Redesigning a nanobody against a MobA/VirD2-like nuclease domain

The target was a MobA/VirD2-like nuclease domain-containing protein from Pseudomonadota.

Target sequence: MILKGSQRGGAKQLARHLLNTAENEHVHVHELRGFMADDLEAAFQEAYAVSRGTRARQFLFSLSMNPPLQENVPTHTFEMAIEAVEQKLGLDGQPRAVVFHEKEGRRHAHVVWSRIDT

Starting nanobody, numbered sequentially along the chain: QVQLQESGGGLVQPGGSLRLSCAASGSTSNIYSMGWYRQAPGKQREQVATINDSGDIYYADSVKGRFTISRDNAKNTVYLQMNSLKPEDTAVYYCNALTRLSSRDYSQSWGQGTQVTVSS

In silico complex, binder last:
């Protein structure tokens, strides 16, 4: 599984980027943990609003998780990998979003954590 | 389901202009965003421009200032005005629509593509 992480600002841009992709047939917002909002754009704008009480300009951490092309990875395997990375990065308990992108039954995941400690 | 029909591609000289159109039909009331992607031979498909249901617009850095996306909601049609065309803009241009199925689920639809060739 290929993992790529980056720090992000720009809540609206990131939400739209996660929803608008070049090759996917379906996008599913699997989880919105620790947000009051119930959609992705509103959740990231919520994190932005909290960030304005801090000096954090890149207040989100984004991770893409891409399994090998011929693997069909079940949801619990993604969830286990997400938890392992979360613990390693010290992001336990932070608000997070998990988004699946699917094409031809193959999925990859994008995970976004708020980096703001409240 | 949403069906997309592109038009307006063709052959043009460097520095010229083209206007692409994409008409959406079918279940169009739930379209969250529409936009344009392009794919040159041997390259990955890349996002060019999008416009969502709130009117927020994105442009790829390579086309900022030269391309303009617009939408006619009455016709469920998006346009891409392409000015100052360069040979690097040669590609098949695909229309895309992202349909909101629920607050958590989105589906993409693609057009068949229209060829744009910028050559002297």
């Amino acid at each position: 599984m290929i993992l790529k992480g980056s720090q992000r600002g720009g809540a609206k841009q990131l939400a739209r980027h996660l929803l608008n992709t070049a090759e996917n047939e379906h996008v599913h917002v699997h989880e919105l943990r620790g947000f009051m909002a119930d959609d992705l754009e509103a959740a990231f704008q919520e994190a932005y609003a909290v960030s304005r009480g801090t000096r954090a300009r890149q207040f989100l951490f984004s991770l893409s998780m891409n399994p090998p092309l011929q693997e069909n990875v079940p949801t619990h395997t993604f969830e286990m990998a997400i938890e392992a990375v979360e613990q390693k990065l010290g992001l336990d308990g932070q608000p997070r979003a998990v988004v699946f992108h699917e094409k031809e039954g193959r999925r990859h995941a994008h995970v976004v954590w708020s980096r703001i400690d409240t | 389901q949403v069906q997309l029909q592109e038009s307006g591609g063709g052959l043009v000289q460097p520095g010229g202009s083209l206007r692409l159109s994409c008409a959406a039909s079918g279940s169009t009331s739930n379209i969250y965003s529409m936009g344009w992607y392009r794919q040159a031979p041997g390259k990955q498909r890349e996002q060019v421009a999008t416009i969502n249901d709130s009117g927020d617009i994105y442009y790829a850095d390579s086309v900022k200032g030269r391309f303009t996306i617009s939408r006619d909601n009455a016709k469920n049609t998006v346009y891409l005005q392409m000015n100052s065309l360069k040979p690097e803009d040669t590609a098949v241009y695909y229309c895309n629509a992202l349909t909101r199925l629920s607050s958590r689920d989105y589906s993409q639809s693609w057009g068949q593509g229209t060829q744009v060739t910028v050559s002297s």

All structures and effects on binding described here were computed predictions, not measurements.

Round 1 made the replacements D56Y and L98N in the starting nanobody, the first parent. Modeling suggested that the binder lost much of its affinity. In the parent, D56 in CDR2 formed a salt bridge with target K12, and L98 in CDR3 rested against target L19. The variant could not be placed reliably. Losing a charge pair and a hydrophobic contact together may have been too costly, and the parent stayed.

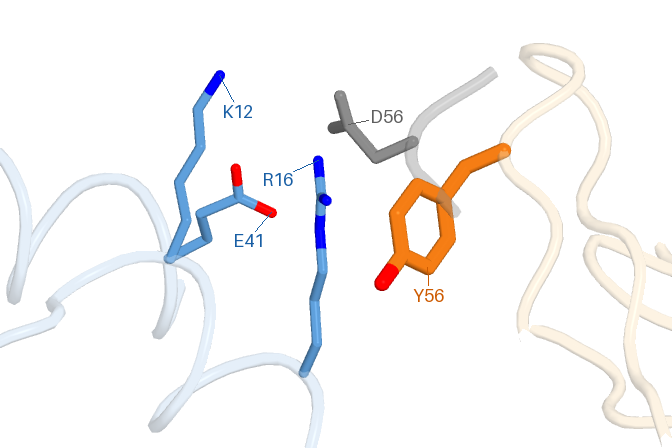
D56Y near target K12, R16 and E41, with the old side chain in gray, the new one in orange and target residues in blue. Here and below, any dashes link polar atoms that lie close in one sampled model; the text goes by what most predictions agree on, which may be fewer bonds.

For round 2's S107N and Q108N, the prediction was binding much like the parent's. Binder position 107 still only grazed target E25 and H26. The shorter N108 lost a hydrogen bond to the backbone of target T21 but kept its main-chain pairing with target E25, which may explain the tolerance. Neither replacement was kept.

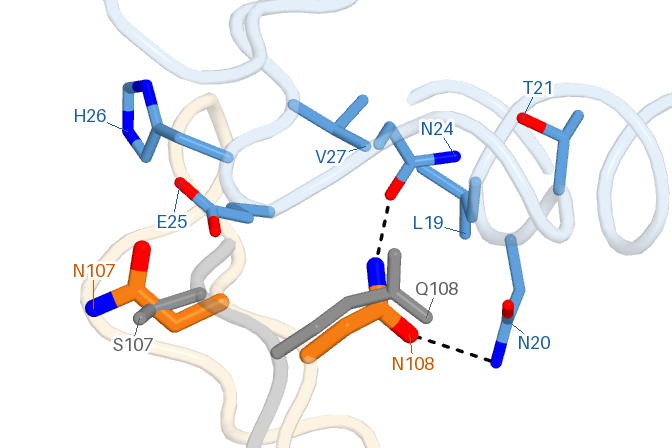
Q108N and S107N beside target T21, N24, E25 and H26.

Once L98T and Y106V were made in round 3, the predicted interaction was badly undermined. Both original side chains lay against target L19, and the variant had no dependable binding position. Smaller residues probably covered that leucine poorly, though the two effects could not be separated. The pair was dropped.

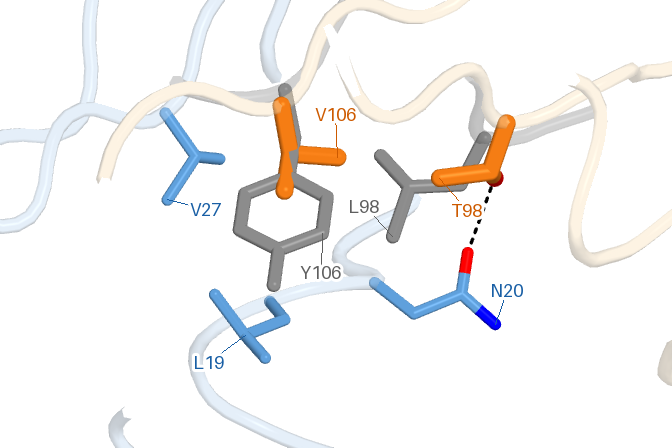
Y106V and L98T with target L19, N20 and V27.

Introducing N52L, D56N, R104Y and D105Y in round 4 gave far looser predicted binding. In the parent, R104 paired its backbone with target V29, leaned on target V29 and L32, and hydrogen-bonded to the backbone of target D38. Its neighbor D105 bonded to target H28. With no trustworthy structure of the variant, no single replacement could be blamed, and all were discarded.

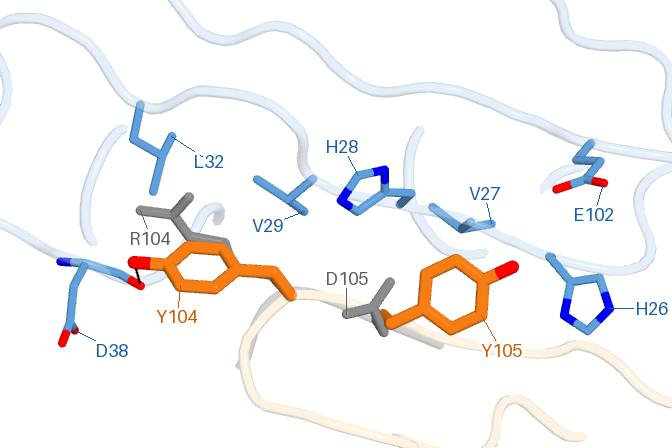
R104Y and D105Y near target H28, V29, L32 and D38.

Under round 5's D56Y and R104M, the modeled interaction was disfavored. Binder Y56 lay against target K12 and R16, giving up the salt bridge. M104 kept the backbone pairing and the contacts with target V29 and L32, and added a backbone hydrogen bond to target H28, but lost the bond to target D38. Methionine mimics arginine's greasy stem without its polar tip, which may have contributed. The parent was retained.

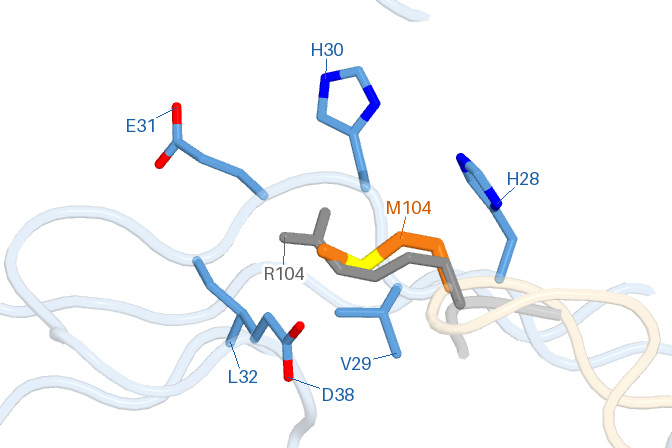
R104M among target H28, V29, L32 and D38.

With S33Q, N52Y, D56W and D105S in round 6, the complex was predicted to form far less readily. The parent's S33, D56 and D105 had made polar contacts with target N20, K12 and H28, respectively. Disturbing them together may have been too much, but no convincing arrangement emerged to show it. The set was dropped.

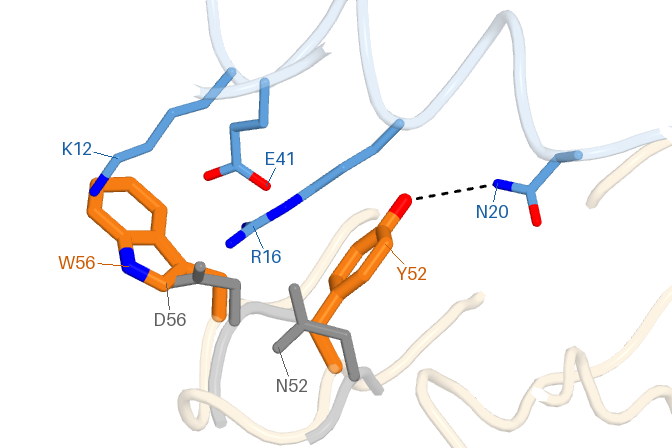
D56W and N52Y with target K12, R16, N20 and E41.

Round 7 tried D56I, R104W, D105H and Y106Q, and modeling pointed to a large loss of affinity. These removed the charge facing target K12 and rewrote the CDR3 stretch that paired with the target strand at V27 and V29. Such backbone pairing may need side-chain support, although the variant's placement was too uncertain to tell. Nothing carried forward.

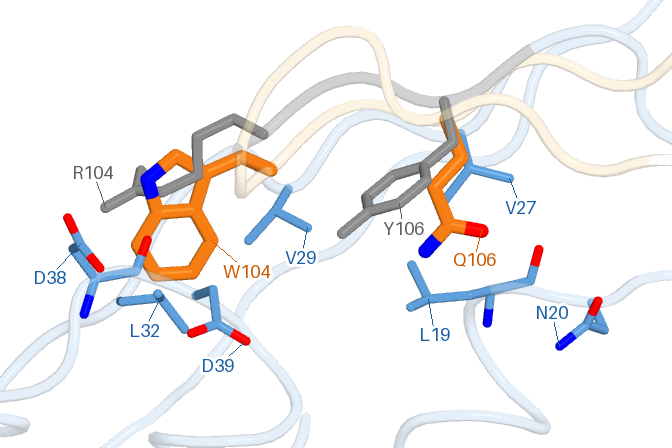
R104W and Y106Q laid onto the parent's pose, near target L19, V27, V29, L32 and D38.

As for Y32W, S33G, N52G and D56E in round 8, the binder was predicted to hold on more loosely. W32 sat against target R16 and E41, without the tyrosine's contact with target L19 or its hydrogen bond to E41. G33 lost the serine's bond to target N20. Binder E56 formed salt bridges with target K12 and R16, and binder R100 with target D39, but these apparently did not compensate. The parent stood.

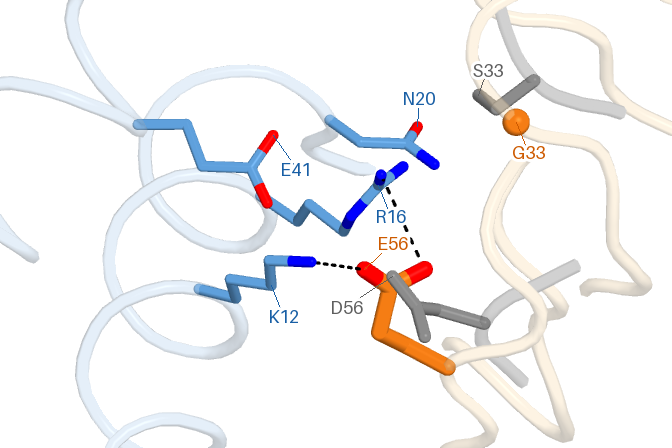
D56E and S33G beside target K12, R16, N20 and E41.

Once D56Y and S103R were made in round 9, the predicted interaction was roughly preserved. Y56 traded the salt bridge for packing against target K12, Q13 and R16, while R103 formed a salt bridge with target D38, which the serine had only brushed. Binder Q108 also lost its backbone pairing with target E25. Gains and losses may have canceled, and the variant was not adopted.

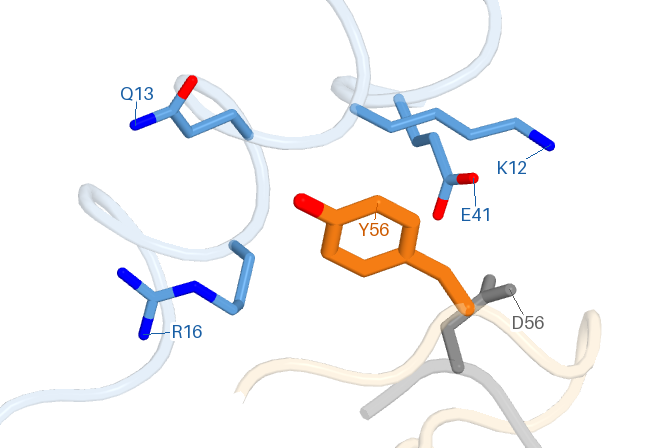
D56Y with target K12, Q13, R16 and E41.

Introducing Y32Q and S103N in round 10 left predicted binding about steady. Q32 lost the contacts with target L19 and E41, and N103 only skimmed the target. Elsewhere, binder R100 gained a salt bridge with target D39 and binder D105 settled against target H26, perhaps making up the difference. The parent was unchanged.

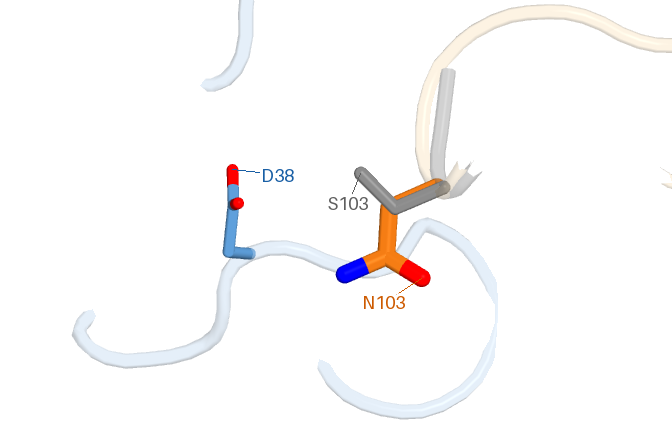
S103N next to target D38.

Under round 11's S103Q and Y106R, the computed interaction was strongly disfavored. The variant found no reliable fit. A charged arginine seems a poor substitute for an aromatic ring against target L19, and binder position 103 had tolerated other changes, so Y106R was the likelier cause. Both were discarded.

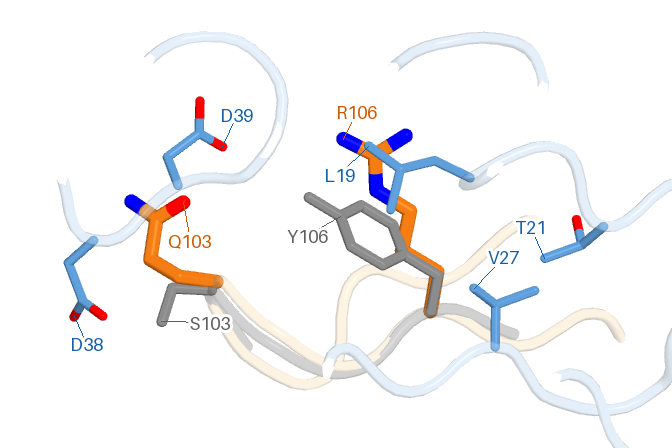
Y106R and S103Q near target L19, V27, D38 and D39.

With S33M and D105A in round 12, the complex was expected to form about as readily as before. M33 exchanged a hydrogen bond to target N20 for packing against target R16, and A105 gave up the bond to target H28. New hydrogen bonds from binder T50 and D56 to target R16 may have offset these losses and others at binder Y32 and Y37. The parent stayed.

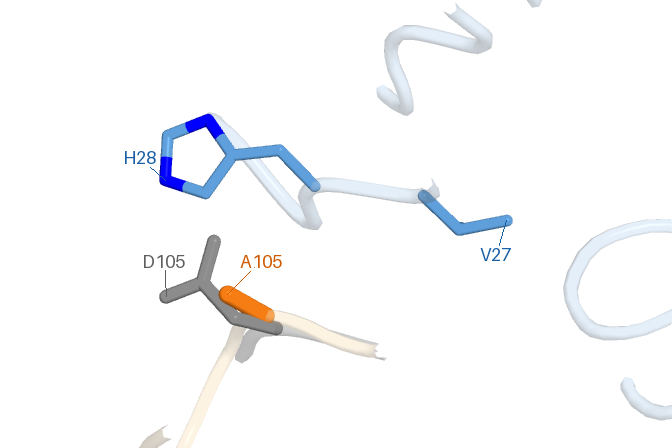
D105A beside target V27 and H28.

Round 13 brought S33E and S107N, and modeling suggested that the binder gained affinity. E33 kept the hydrogen bond to target N20, and its longer, acidic side chain formed a salt bridge with target R16. N107 hydrogen-bonded to target H26, which the serine had scarcely reached. Binder Q47, T50 and N96 also gained bonds to target H17, R16 and N20. S107N had been part of a neutral pair in round 2, hinting at a role for E33, but neither was tested alone. This variant became the parent.

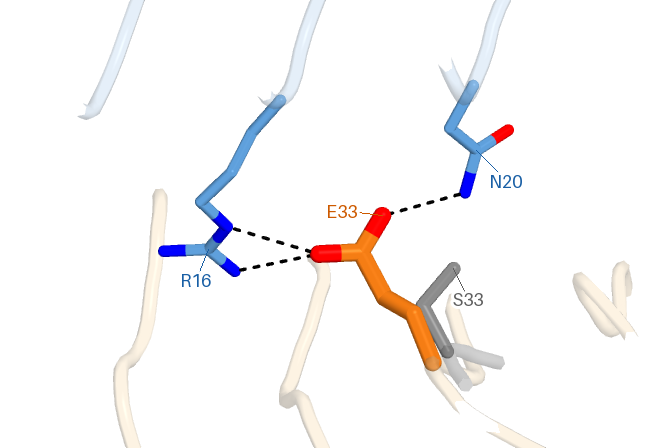
S33E with target R16 and N20.

For R100K, S103H, D105E and Y106V in round 14, the prediction was looser binding than the new parent's. H103 still engaged target D38, and E105 still held target H26 and H28. V106 kept its backbone bonds but no longer reached target L19, again suggesting that the ring mattered. However, binder Y32, Q47 and R104 also lost hydrogen bonds, and K100 made no lasting contact. The set was dropped.

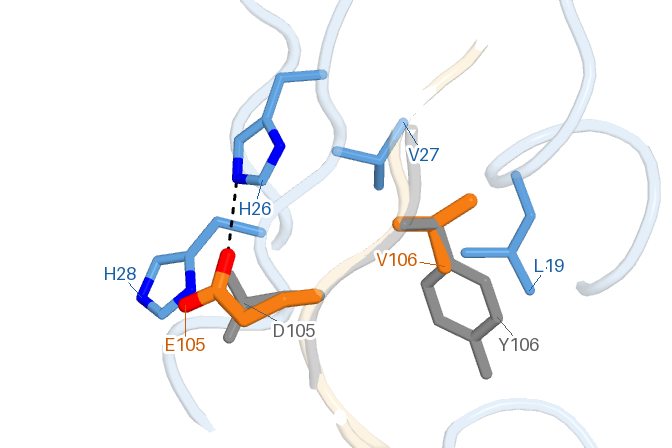
D105E and Y106V near target L19, H26, V27 and H28.

Once N52W was made on its own in round 15, the predicted interaction was strengthened. The asparagine had only grazed target R16, whereas the tryptophan packed against it, and binder D56 gained a salt bridge to the same arginine. A broad aromatic ring suits arginine's flat, positive head, which plausibly explains a gain even though binder E33 lost its links to target R16 and N20. W52 was carried into the next parent.

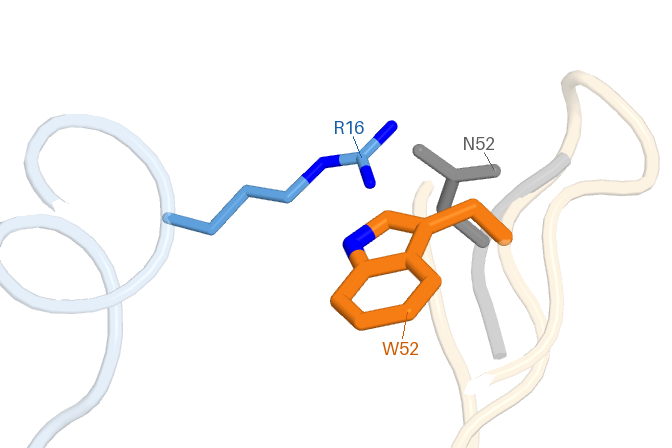
N52W beside target R16.

Introducing T28I, R100N, L101T and N107T in round 16 gave tighter predicted binding. T107 kept the hydrogen bond to target H26 and added packing, as suits a side chain bearing both a hydroxyl and a methyl. I28, N100 and T101 made no consistent contact, and the salt bridge from binder R100 to target D39 disappeared. Meanwhile, binder Y32 and E33 regained their contacts with target L19 and N20. The contacts could not settle which replacement helped, and all four entered the parent.

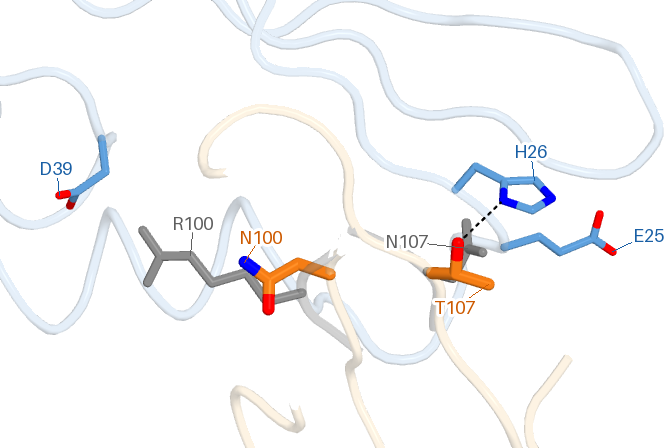
N107T and R100N with target E25, H26 and D39.

Under round 17's D56Y, S103H, R104F and Q108N, the modeled interaction was heavily disfavored. By now the parent's D56 formed salt bridges with target K12 and R16, and its R104 with target D38. Uncharged rings could supply neither link, a plausible cause, though the variant's structure was too uncertain to confirm it. The parent was kept.

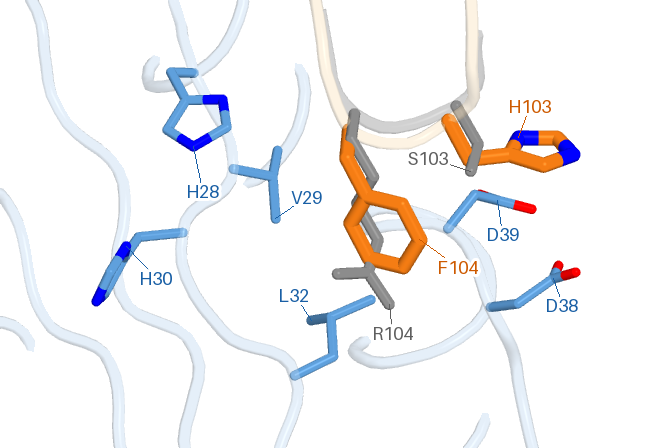
R104F and S103H near target V29, L32, D38 and D39.

With E33S, S103R, T107S and Q108G in round 18, the complex was predicted to form less readily. S33 lost hold of target N20, S107 stopped packing against target H26, and G108 retained only its backbone pairing with target E25. The salt bridge from R103 to target D38 apparently could not make up for the trimmed side chains, and the variant was dropped.

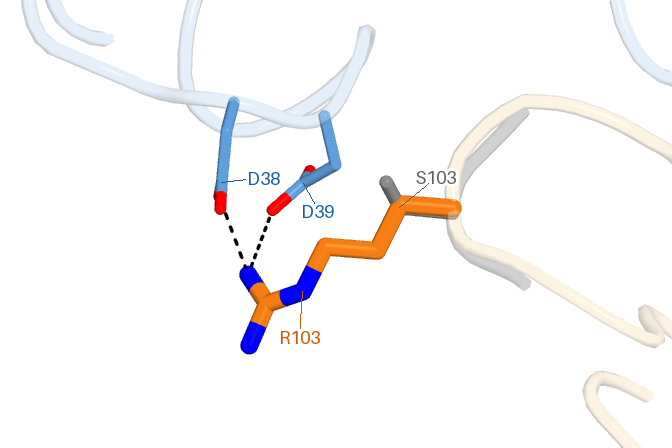
S103R beside target D38 and D39.

The best design was therefore the one from round 16, predicted to bind far better than the start. Relative to that sequence, it carried T28I, S33E, N52W, R100N, L101T and S107T.

Final sequence: QVQLQESGGGLVQPGGSLRLSCAASGSISNIYEMGWYRQAPGKQREQVATIWDSGDIYYADSVKGRFTISRDNAKNTVYLQMNSLKPEDTAVYYCNALTNTSSRDYTQSWGQGTQVTVSS

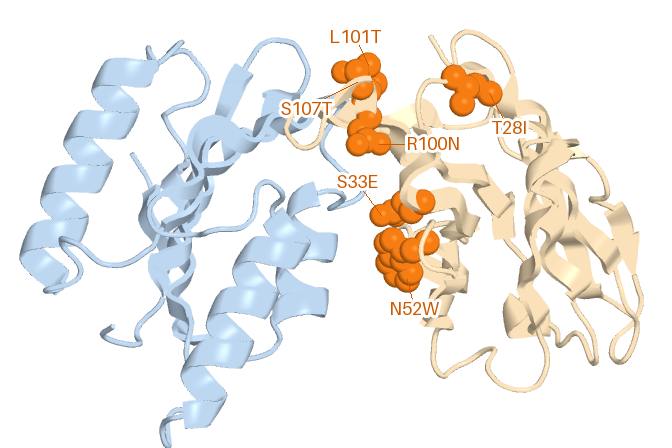
The final complex, with the target in pale blue, the binder in pale orange and side chains that differ from the start as orange spheres.

Overall, the predictions favored a binder whose CDR3 ran along the target's strand, with the backbones of binder positions 104, 106 and 108 paired to target V29, V27 and E25. Arginine suited 104, offering a stem for target V29 and L32 and a charge for target D38. Tyrosine at 106 covered target L19 together with binder L98 and Y32. Polar side chains completed the stretch, with binder D105 at target H28, T107 at target H26 and Q108 at target A22 and N24, while framework Y37 and W110 rested on target A22.

At the target's helix and the loop after it, the predictions favored tryptophan at binder position 52 against target R16, the only gain traced to a single replacement. They also favored designs with aspartate at 56 for target K12 and R16, and glutamate at 33 for target N20. They argued against replacing binder L98, R104 or Y106, since every variant that did so fared worse, though always alongside other changes. Shrinking several contact residues at once was also disfavored, and an added salt bridge to target D38 or D39 was no assurance of better predicted binding.